User: The target is a bacterial tyrosine-protein phosphatase, with this sequence: MKPILLRAPLRAATSIVASIAAAAYGWAGFLALSGNAHVVIPGELYRSAQLSAPSLETFIEREGIRTVVNLKGARPGKPWYDAERRVAETAGVQLVDFEWRAQDEVPPADVAAFIETMRTLAKPILIHCHAGADRTGLAVALYLAGVTGADEETAEAQLSFWYGHVGLPFTAAWPMDLTFEREEAGLGYQDS
The starting binder is this nanobody: QVQLQESGGGLVQPGGSLTLSCAASGYTFSFYAMGWFRQAPGKENEGVAAIRWNGATTTYADSVKGRFTISRDNAKDTVYLRMNSLKPEDTAIYYCASGFNINLKSKRAKYWGQGTQVTVSS

Modelled complex:
């Protein structure tokens, strides 16, 4: 009697894992190279990574952006921030700054202030952070839940691998998931 | 620019029924939750019912649960409130609202209609 196939399942499983990893890295690379730009609500809300000045200018013109929301905080004197401010000023677009860190939960008062501010901003709005995945994901989720009353699954999908966010407890950006979970009751998801 | 226009109010006898409609324009209706609020004379505004984007999640004030049904038609940009078994206590101006997290205790909806009167004669 001869064991013929004992090694084939292991090689098939290794190949499947390798293929999944390659697809995941390929997708992450595509997001990084493309500026991680997405339509959230046509004509109202867009999300991206930090864009170069030429890319931001093109995006503002193409989508008719009226407000840019920067989640990295104001950084006068930093080339990227000064360039972003200049593009916004030249285009007549409002630049609004929040200072969030992906490794820290956003305090409840700051979440409330963010949602109230977003209610007042001229549309369409572009929200960005550095990579456009973690802080941007939380911000867009809070907008959908708090301003538009989206279903929980719809809002939470903004914190997903589709946008480059890895929502696992040992990751540096896990505080974004914790922030949203903490806010769920106040966003009306546990009142059913 | 966003406009919410209620219709369907009127005078009805106790135990009767009405259906309110709210036509929306000036924004992308299908990406917003909708709600109904009411204000009786001398009382504070109170939330009646709310419905999320896809119509799957609804919430109701305890005083109307089982008698009122909220629904929406995203193809027509319209939300409805079907009111059955009406009581004199339901007499109020009914407002359509949007731009909120469907918390019926919140008075912070961004968009409001002008209201439609519902009168239930005792």
């Amino acid at each position: 009697m001869k064991p013929i196939l004992l090694r084939a399942p292991l090689r098939a499983a290794t190949s499947i894992v390798a293929s999944i990893a390659a697809a995941a890295y390929g997708w992450a690379g595509f997001l990084a190279l493309s500026g991680n730009a997405h339509v959230v609500i046509p004509g109202e809300l867009y999300r991206s990574a930090q864009l170069s000045a030429p890319s931001l200018e093109t995006f503002i013109e193409r989508e008719g952006i009226r407000t840019v929301v920067n989640l990295k905080g104001a950084r006068p004197g930093k080339p990227w921030y000064d360039a972003e401010r200049r593009v916004a000023e030249t285009a007549g677009v409002q630049l609004v700054d929040f200072e969030w860190r992906a490794q820290d939960e956003v305090p409840p008062a700051d979440v409330a202030a963010f949602i109230e501010t977003m209610r007042t901003l001229a549309k369409p709005i572009l929200i960005h952070c550095h990579a456009g995945a973690d802080r941007t994901g939380l911000a867009v989720a809070l907008y959908l839940a708090g301003v538009t009353g989206a279903d929980e699954e719809t809002a939470e999908a903004q914190l997903s691998f589709w946008y480059g966010h890895v929502g696992l407890p040992f990751t540096a950006a896990w505080p974004m998931d914790l922030t949203f979970e903490r806010e769920e009751a106040g966003l009306g998801y546990q009142d059913s | 620019q966003v406009q919410l226009q209620e219709s369907g109010g009127g005078l009805v006898q106790p135990g009767g029924s009405l259906t309110l409609s709210c036509a929306a324009s000036g924004y992308t209706f299908s990406f917003y939750a909708m709600g109904w609020f009411r204000q009786a004379p001398g009382k504070e505004n109170e939330g009646v019912a709310a419905i999320r984007w896809n119509g799957a999640t609804t919430t109701y004030a305890d005083s109307v649960k089982g008698r009122f049904t909220i629904s929406r038609d995203n193809a027509k940009d319209t939300v409805y409130l079907r009111m059955n078994s009406l009581k004199p206590e339901d007499t109020a101006i009914y407002y359509c609202a949007s731009g909120f997290n469907i918390n019926l205790k919140s008075k912070r909806a961004k968009y409001w209609g002008q209201g439609t009167q519902v009168t239930v004669s005792s």
How does it sit?

Expert: Everything here comes from modeled structures, so each effect on binding is a prediction, not a measurement. Numbering runs sequentially along each chain, without an antibody scheme.

The binder's CDR1 loop lies against the target's Ile41, Glu44 and Thr148. CDR2 meets the target stretch from Thr148 to Thr154 and the loop around Gly188. CDR3 runs past the target's Val147 toward Glu116, Arg119 and Lys123. This design is the first reference, and any candidate that improves on the reference replaces it.

User: What does changing the binder's tyrosine 32 to asparagine do?

Expert: It is expected to hurt badly. In CDR1, Tyr32 hydrogen-bonds to the target's Glu44 and Lys123 and rests against Glu44 and Thr148. With asparagine, the model finds no reliable placement for the binder, perhaps because the shorter side chain cannot span that gap.

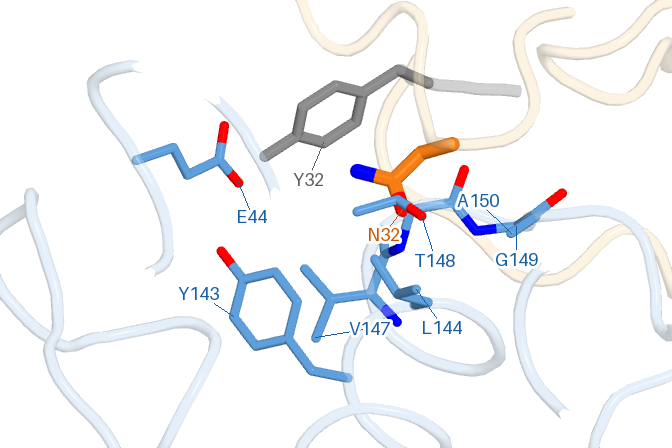
Tyrosine 32 to asparagine on the reference pose near Glu44 and Thr148, with the old side chain gray, the new one orange and target residues blue. These views use one predicted model apiece and draw its polar contacts as dashes; only those that persist from model to model count as bonds in the text.

User: And glycine 99 to glutamate, in CDR3?

Expert: Predicted affinity increases, making this the reference. Gly99 offers a backbone hydrogen bond to the target's Arg119, whereas Glu99 forms a salt bridge with Lys123 and leans on Val147. The charge pairing plausibly outweighs a cost nearby: the binder's Phe100 loses its backbone bonds to the target's Val147 and Gly149.

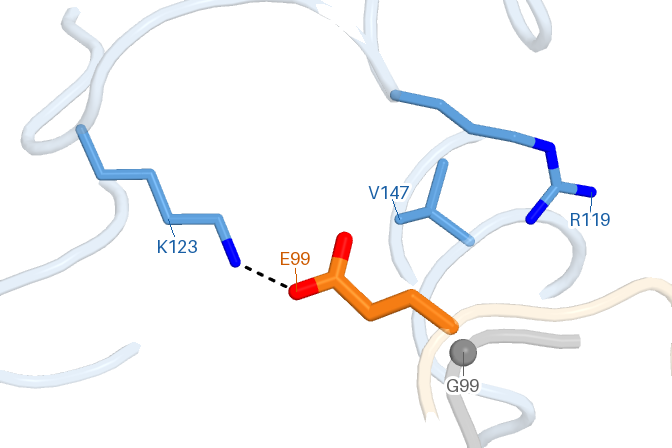
Glycine 99 to glutamate, with the target's Arg119, Lys123 and Val147.

User: What about tryptophan 53 to asparagine, in CDR2?

Expert: That is a predicted gain, and it carries forward. Trp53 covers the target's Leu144, Thr148, Ala150 and Thr154, hydrogen-bonding to Thr148. Asn53 keeps the Ala150 contact and bonds to both the backbone and side chain of Asp151. A small amide may suit this polar edge better than a bulky ring.

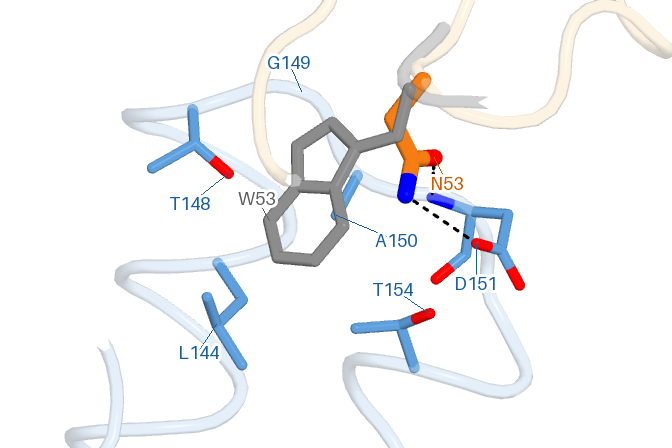
Tryptophan 53 to asparagine, with the target's Thr148, Ala150, Asp151 and Thr154.

User: How does tyrosine 32 to serine fare?

Expert: The candidate is far less likely to bind, by the model, and has no dependable pose. Serine retains a hydroxyl but probably cannot reach the target's Glu44 and Thr148 as the tyrosine does.

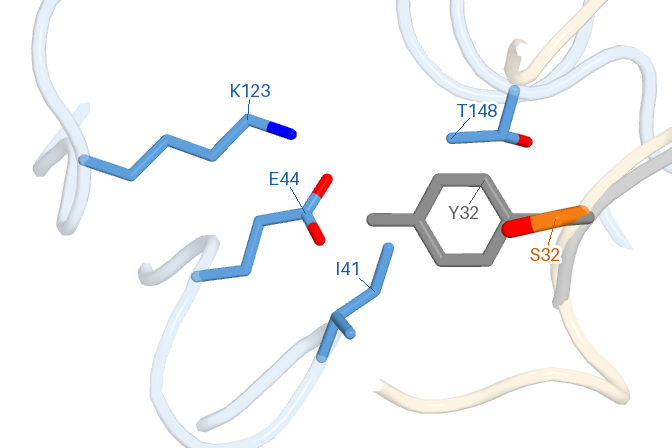
Tyrosine 32 to serine on the reference pose, near the target's Glu44 and Thr148.

User: Suppose we combine phenylalanine 31 to leucine, asparagine 53 to tryptophan and lysine 110 to tyrosine.

Expert: Together they bring a large predicted loss. In the reference, Phe31 touches the target's Ile41, Asn53 bonds to Asp151, and CDR3's Lys110 bonds to the backbone of Arg119 and Leu121. The candidate has no trustworthy pose, and no single change can be blamed.

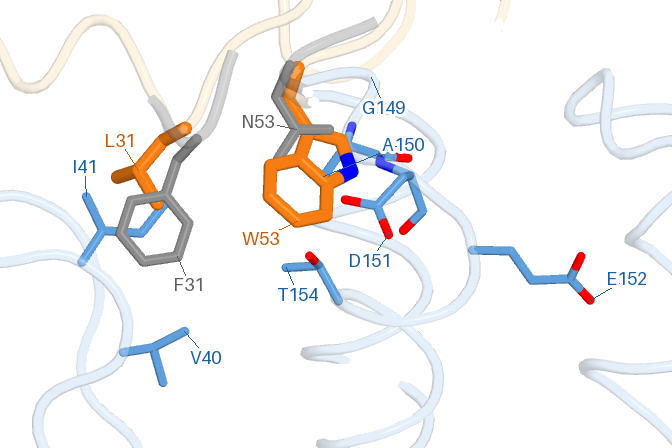
Phenylalanine 31 to leucine and asparagine 53 to tryptophan on the reference pose, near the target's Ile41, Ala150 and Asp151.

User: What happens with phenylalanine 100 to histidine?

Expert: Predicted affinity decreases sharply, and the binder's placement becomes uncertain. Phe100 only grazes the target's Arg119, Gly146 and Val147 in this reference, so its contacts do not explain the drop. The hydrophobic ring might support the shape of CDR3.

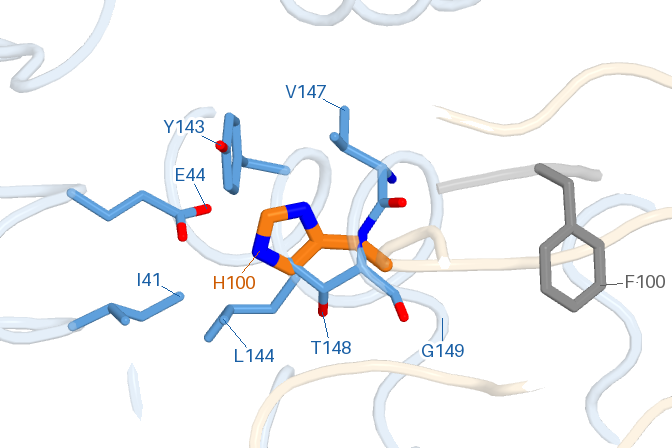
Phenylalanine 100 to histidine on the reference pose, near the target's Val147, Thr148 and Gly149.

User: And phenylalanine 31 to tyrosine?

Expert: Predicted affinity holds about steady, so the reference stays. Either ring sits against the target's Ile41 while the backbone bonds to Thr148. The added hydroxyl finds no partner.

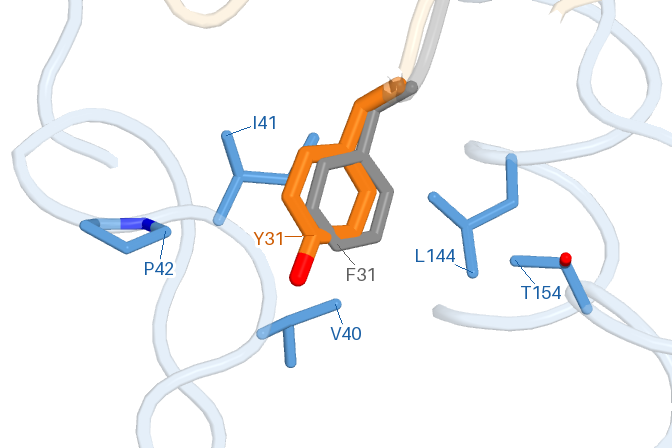
Phenylalanine 31 to tyrosine, with the target's Val40, Ile41 and Pro42.

User: What does asparagine 54 to serine do in CDR2?

Expert: The model sees little difference, and Asn54 remains. Where asparagine rests against the target's Asp151, serine hydrogen-bonds to it, but the binder's Asn53 loses its bond to that aspartate's side chain. The exchange may simply cancel out.

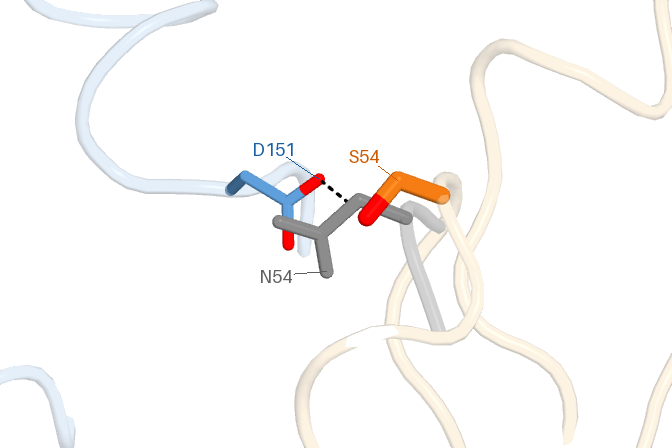
Asparagine 54 to serine, with the target's Asp151.

User: How about arginine 52 to histidine, in the same loop?

Expert: A steep predicted loss follows. Arg52 hydrogen-bonds to the target backbone at Gly149, Ala150 and Leu187 and lies against Tyr189. Histidine leaves no convincing pose, probably because it lacks arginine's reach and spread of hydrogen-bond donors.

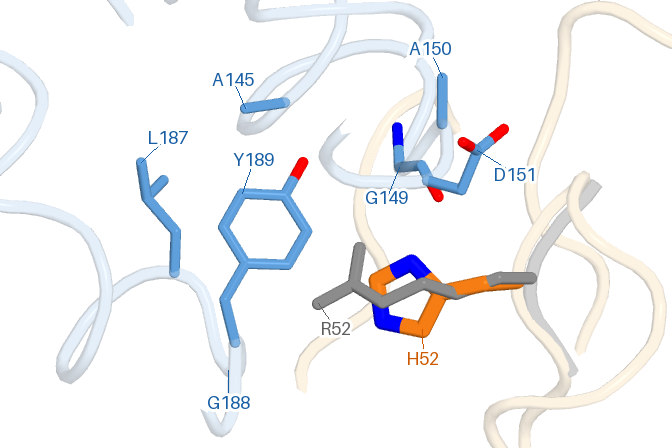
Arginine 52 to histidine on the reference pose, near the target's Gly149, Ala150, Leu187 and Tyr189.

User: What if tyrosine 32 to glycine, alanine 33 to glutamate and arginine 52 to glutamine come together?

Expert: The combination is expected to hurt greatly, and the model cannot place the binder with confidence. Besides removing the Tyr32 and Arg52 side chains, it puts a charge at Ala33, which pairs backbones with the target's Thr148 and fits against Gly149. Their separate effects cannot be untangled.

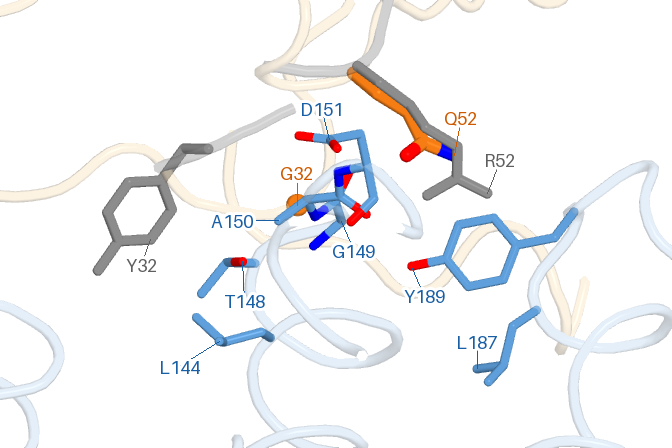
Arginine 52 to glutamine and tyrosine 32 to glycine on the reference pose, near the target's Thr148, Gly149 and Tyr189.

User: And arginine 52 to lysine?

Expert: This candidate is less likely to bind, by the model. Lys52 still lies against the target's Tyr189, but the bonds to the backbone of Gly149, Ala150 and Leu187 disappear. That suggests the site needs arginine's branched guanidinium group, beyond mere positive charge.

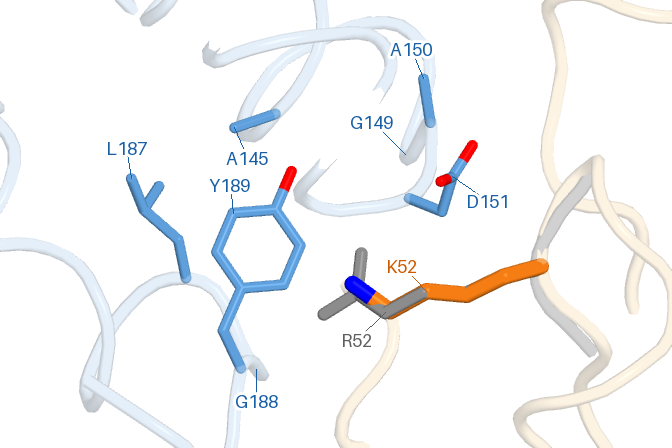
Arginine 52 to lysine, with the target's Gly149, Ala150, Leu187 and Tyr189.

User: What comes of tyrosine 32 to glutamine?

Expert: Predicted affinity is about the same, and Tyr32 stays. Gln32 gives up the target's Glu44 but still meets Thr148, while the binder's Tyr111 gains a bond to the target's Lys123. Given asparagine and serine, enough length to lie against Thr148 may matter more than the ring or the Glu44 bond.

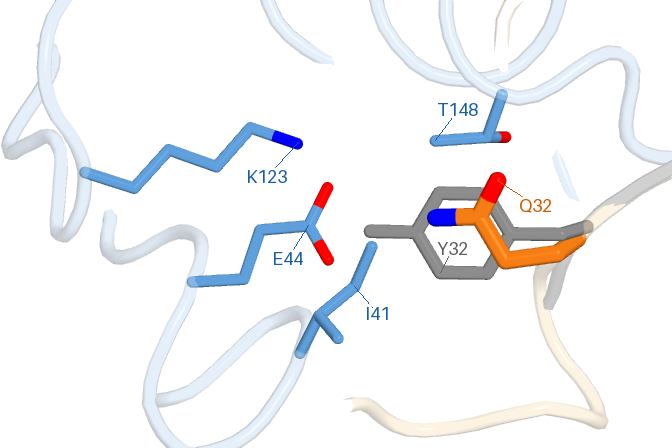
Tyrosine 32 to glutamine, with the target's Glu44, Lys123 and Thr148.

User: What about phenylalanine 31 to leucine, glutamate 99 to glycine and isoleucine 102 to serine together?

Expert: The set is expected to help and becomes the reference. Leu31 keeps the contacts with the target's Ile41 and Thr148. Gly99 trades the Lys123 salt bridge for the backbone bond to Arg119. In CDR3, Ile102 only brushes the target's Leu187 and Gly188, and Ser102 makes no lasting contact.

Elsewhere, the binder's Phe100 regains its backbone bond to the target's Val147, and Asn53 adds a bond to Thr154. No one change can take the credit.

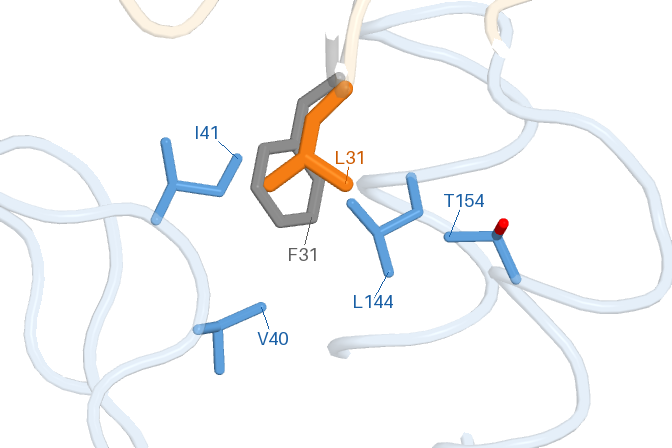
Phenylalanine 31 to leucine, with the target's Val40, Ile41, Leu144 and Thr154.

User: And leucine 31 to phenylalanine alone?

Expert: It is neutral in the model, so Leu31 stays. Phenylalanine keeps the target's Ile41 and Thr148 and also reaches Thr154. The previous gain therefore probably comes from position 99, position 102 or both.

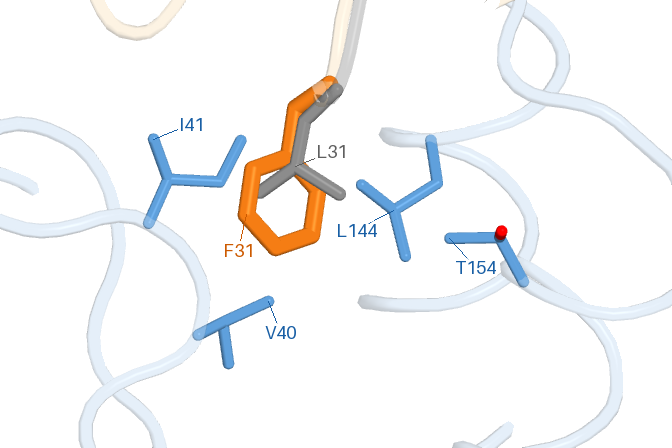
Leucine 31 to phenylalanine, with the target's Ile41 and Thr154.

User: How does arginine 108 to glutamine fare, in CDR3?

Expert: No clear predicted gain or loss appears, and Arg108 is kept. Glutamine preserves the backbone bond to the target's Arg119. It loses the salt bridge with Glu116 but also removes a positive charge beside Arg119, which may compensate.

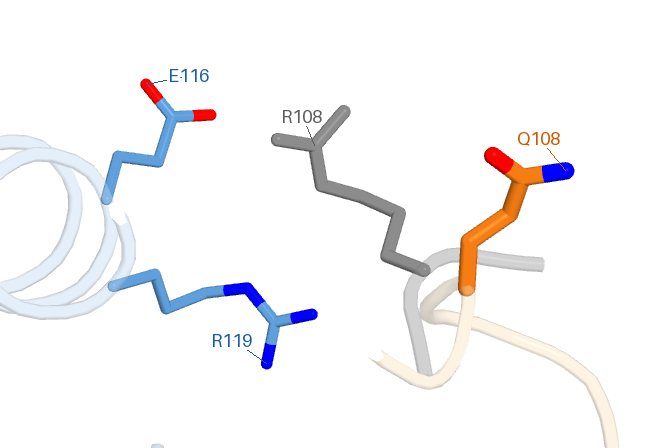
Arginine 108 to glutamine, with the target's Glu116 and Arg119.

User: What does tyrosine 111 to arginine do, further along CDR3?

Expert: Predicted affinity decreases. Tyr111 hydrogen-bonds to the target's Lys123, whereas Arg111 only skims Glu44, and the binder's Phe100 loses its backbone bond to the target's Val147. Arginine is presumably a poor partner for a positively charged lysine.

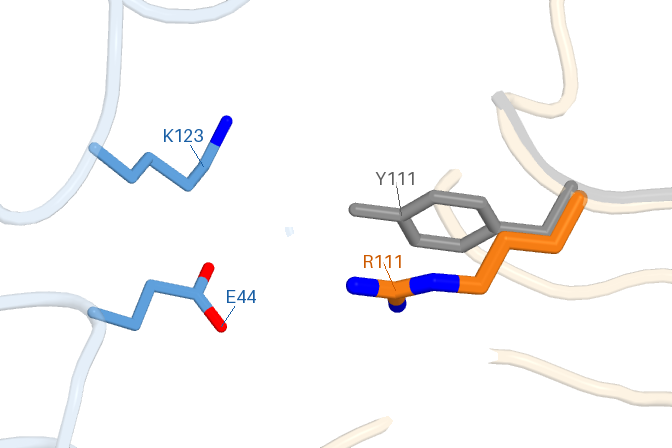
Tyrosine 111 to arginine, with the target's Glu44 and Lys123.

User: Which design comes out best overall?

Expert: The one carrying phenylalanine 31 to leucine, tryptophan 53 to asparagine and isoleucine 102 to serine, with position 99 back at glycine. It shows a large predicted gain over the start and a confidently modeled interface.

Its sequence is: QVQLQESGGGLVQPGGSLTLSCAASGYTFSLYAMGWFRQAPGKENEGVAAIRNNGATTTYADSVKGRFTISRDNAKDTVYLRMNSLKPEDTAIYYCASGFNSNLKSKRAKYWGQGTQVTVSS

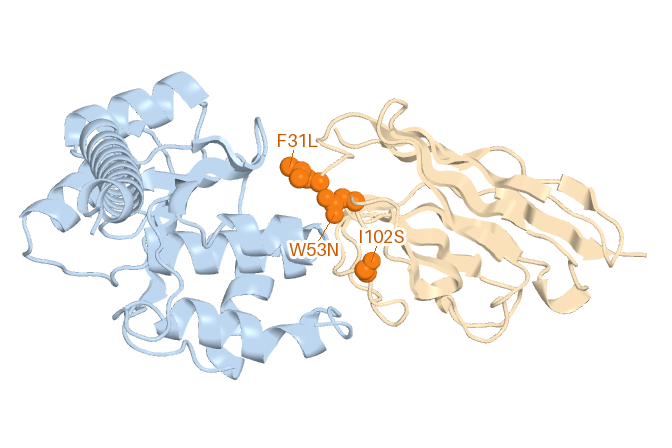
The whole final complex, with the target pale blue, the binder pale orange and side chains that differ from the start as orange spheres.

User: What does this target want from a binder?

Expert: The predictions favor hydrogen bonds to the target's exposed backbone, especially from Val147 to Asp151. The binder's Ala33 and Phe100 pair with it through their own backbones, and Arg52 ties it to the loop around Gly188. At binder position 53, a small amide facing the target's Asp151 is favored over tryptophan.

Position 32 appears to need a side chain long enough to meet the target's Thr148, such as tyrosine or glutamine. Position 31 accepts leucine or an aromatic ring against the target's Ile41, and Tyr111 suits the target's Lys123. Positions 54 and 108 tolerate the polar replacements tried. Glutamate at 99 is a predicted gain in one setting, though the best design has glycine there alongside Ser102.

The predictions argue against short side chains at binder position 32, lysine or histidine at 52, histidine at 100 and arginine at 111.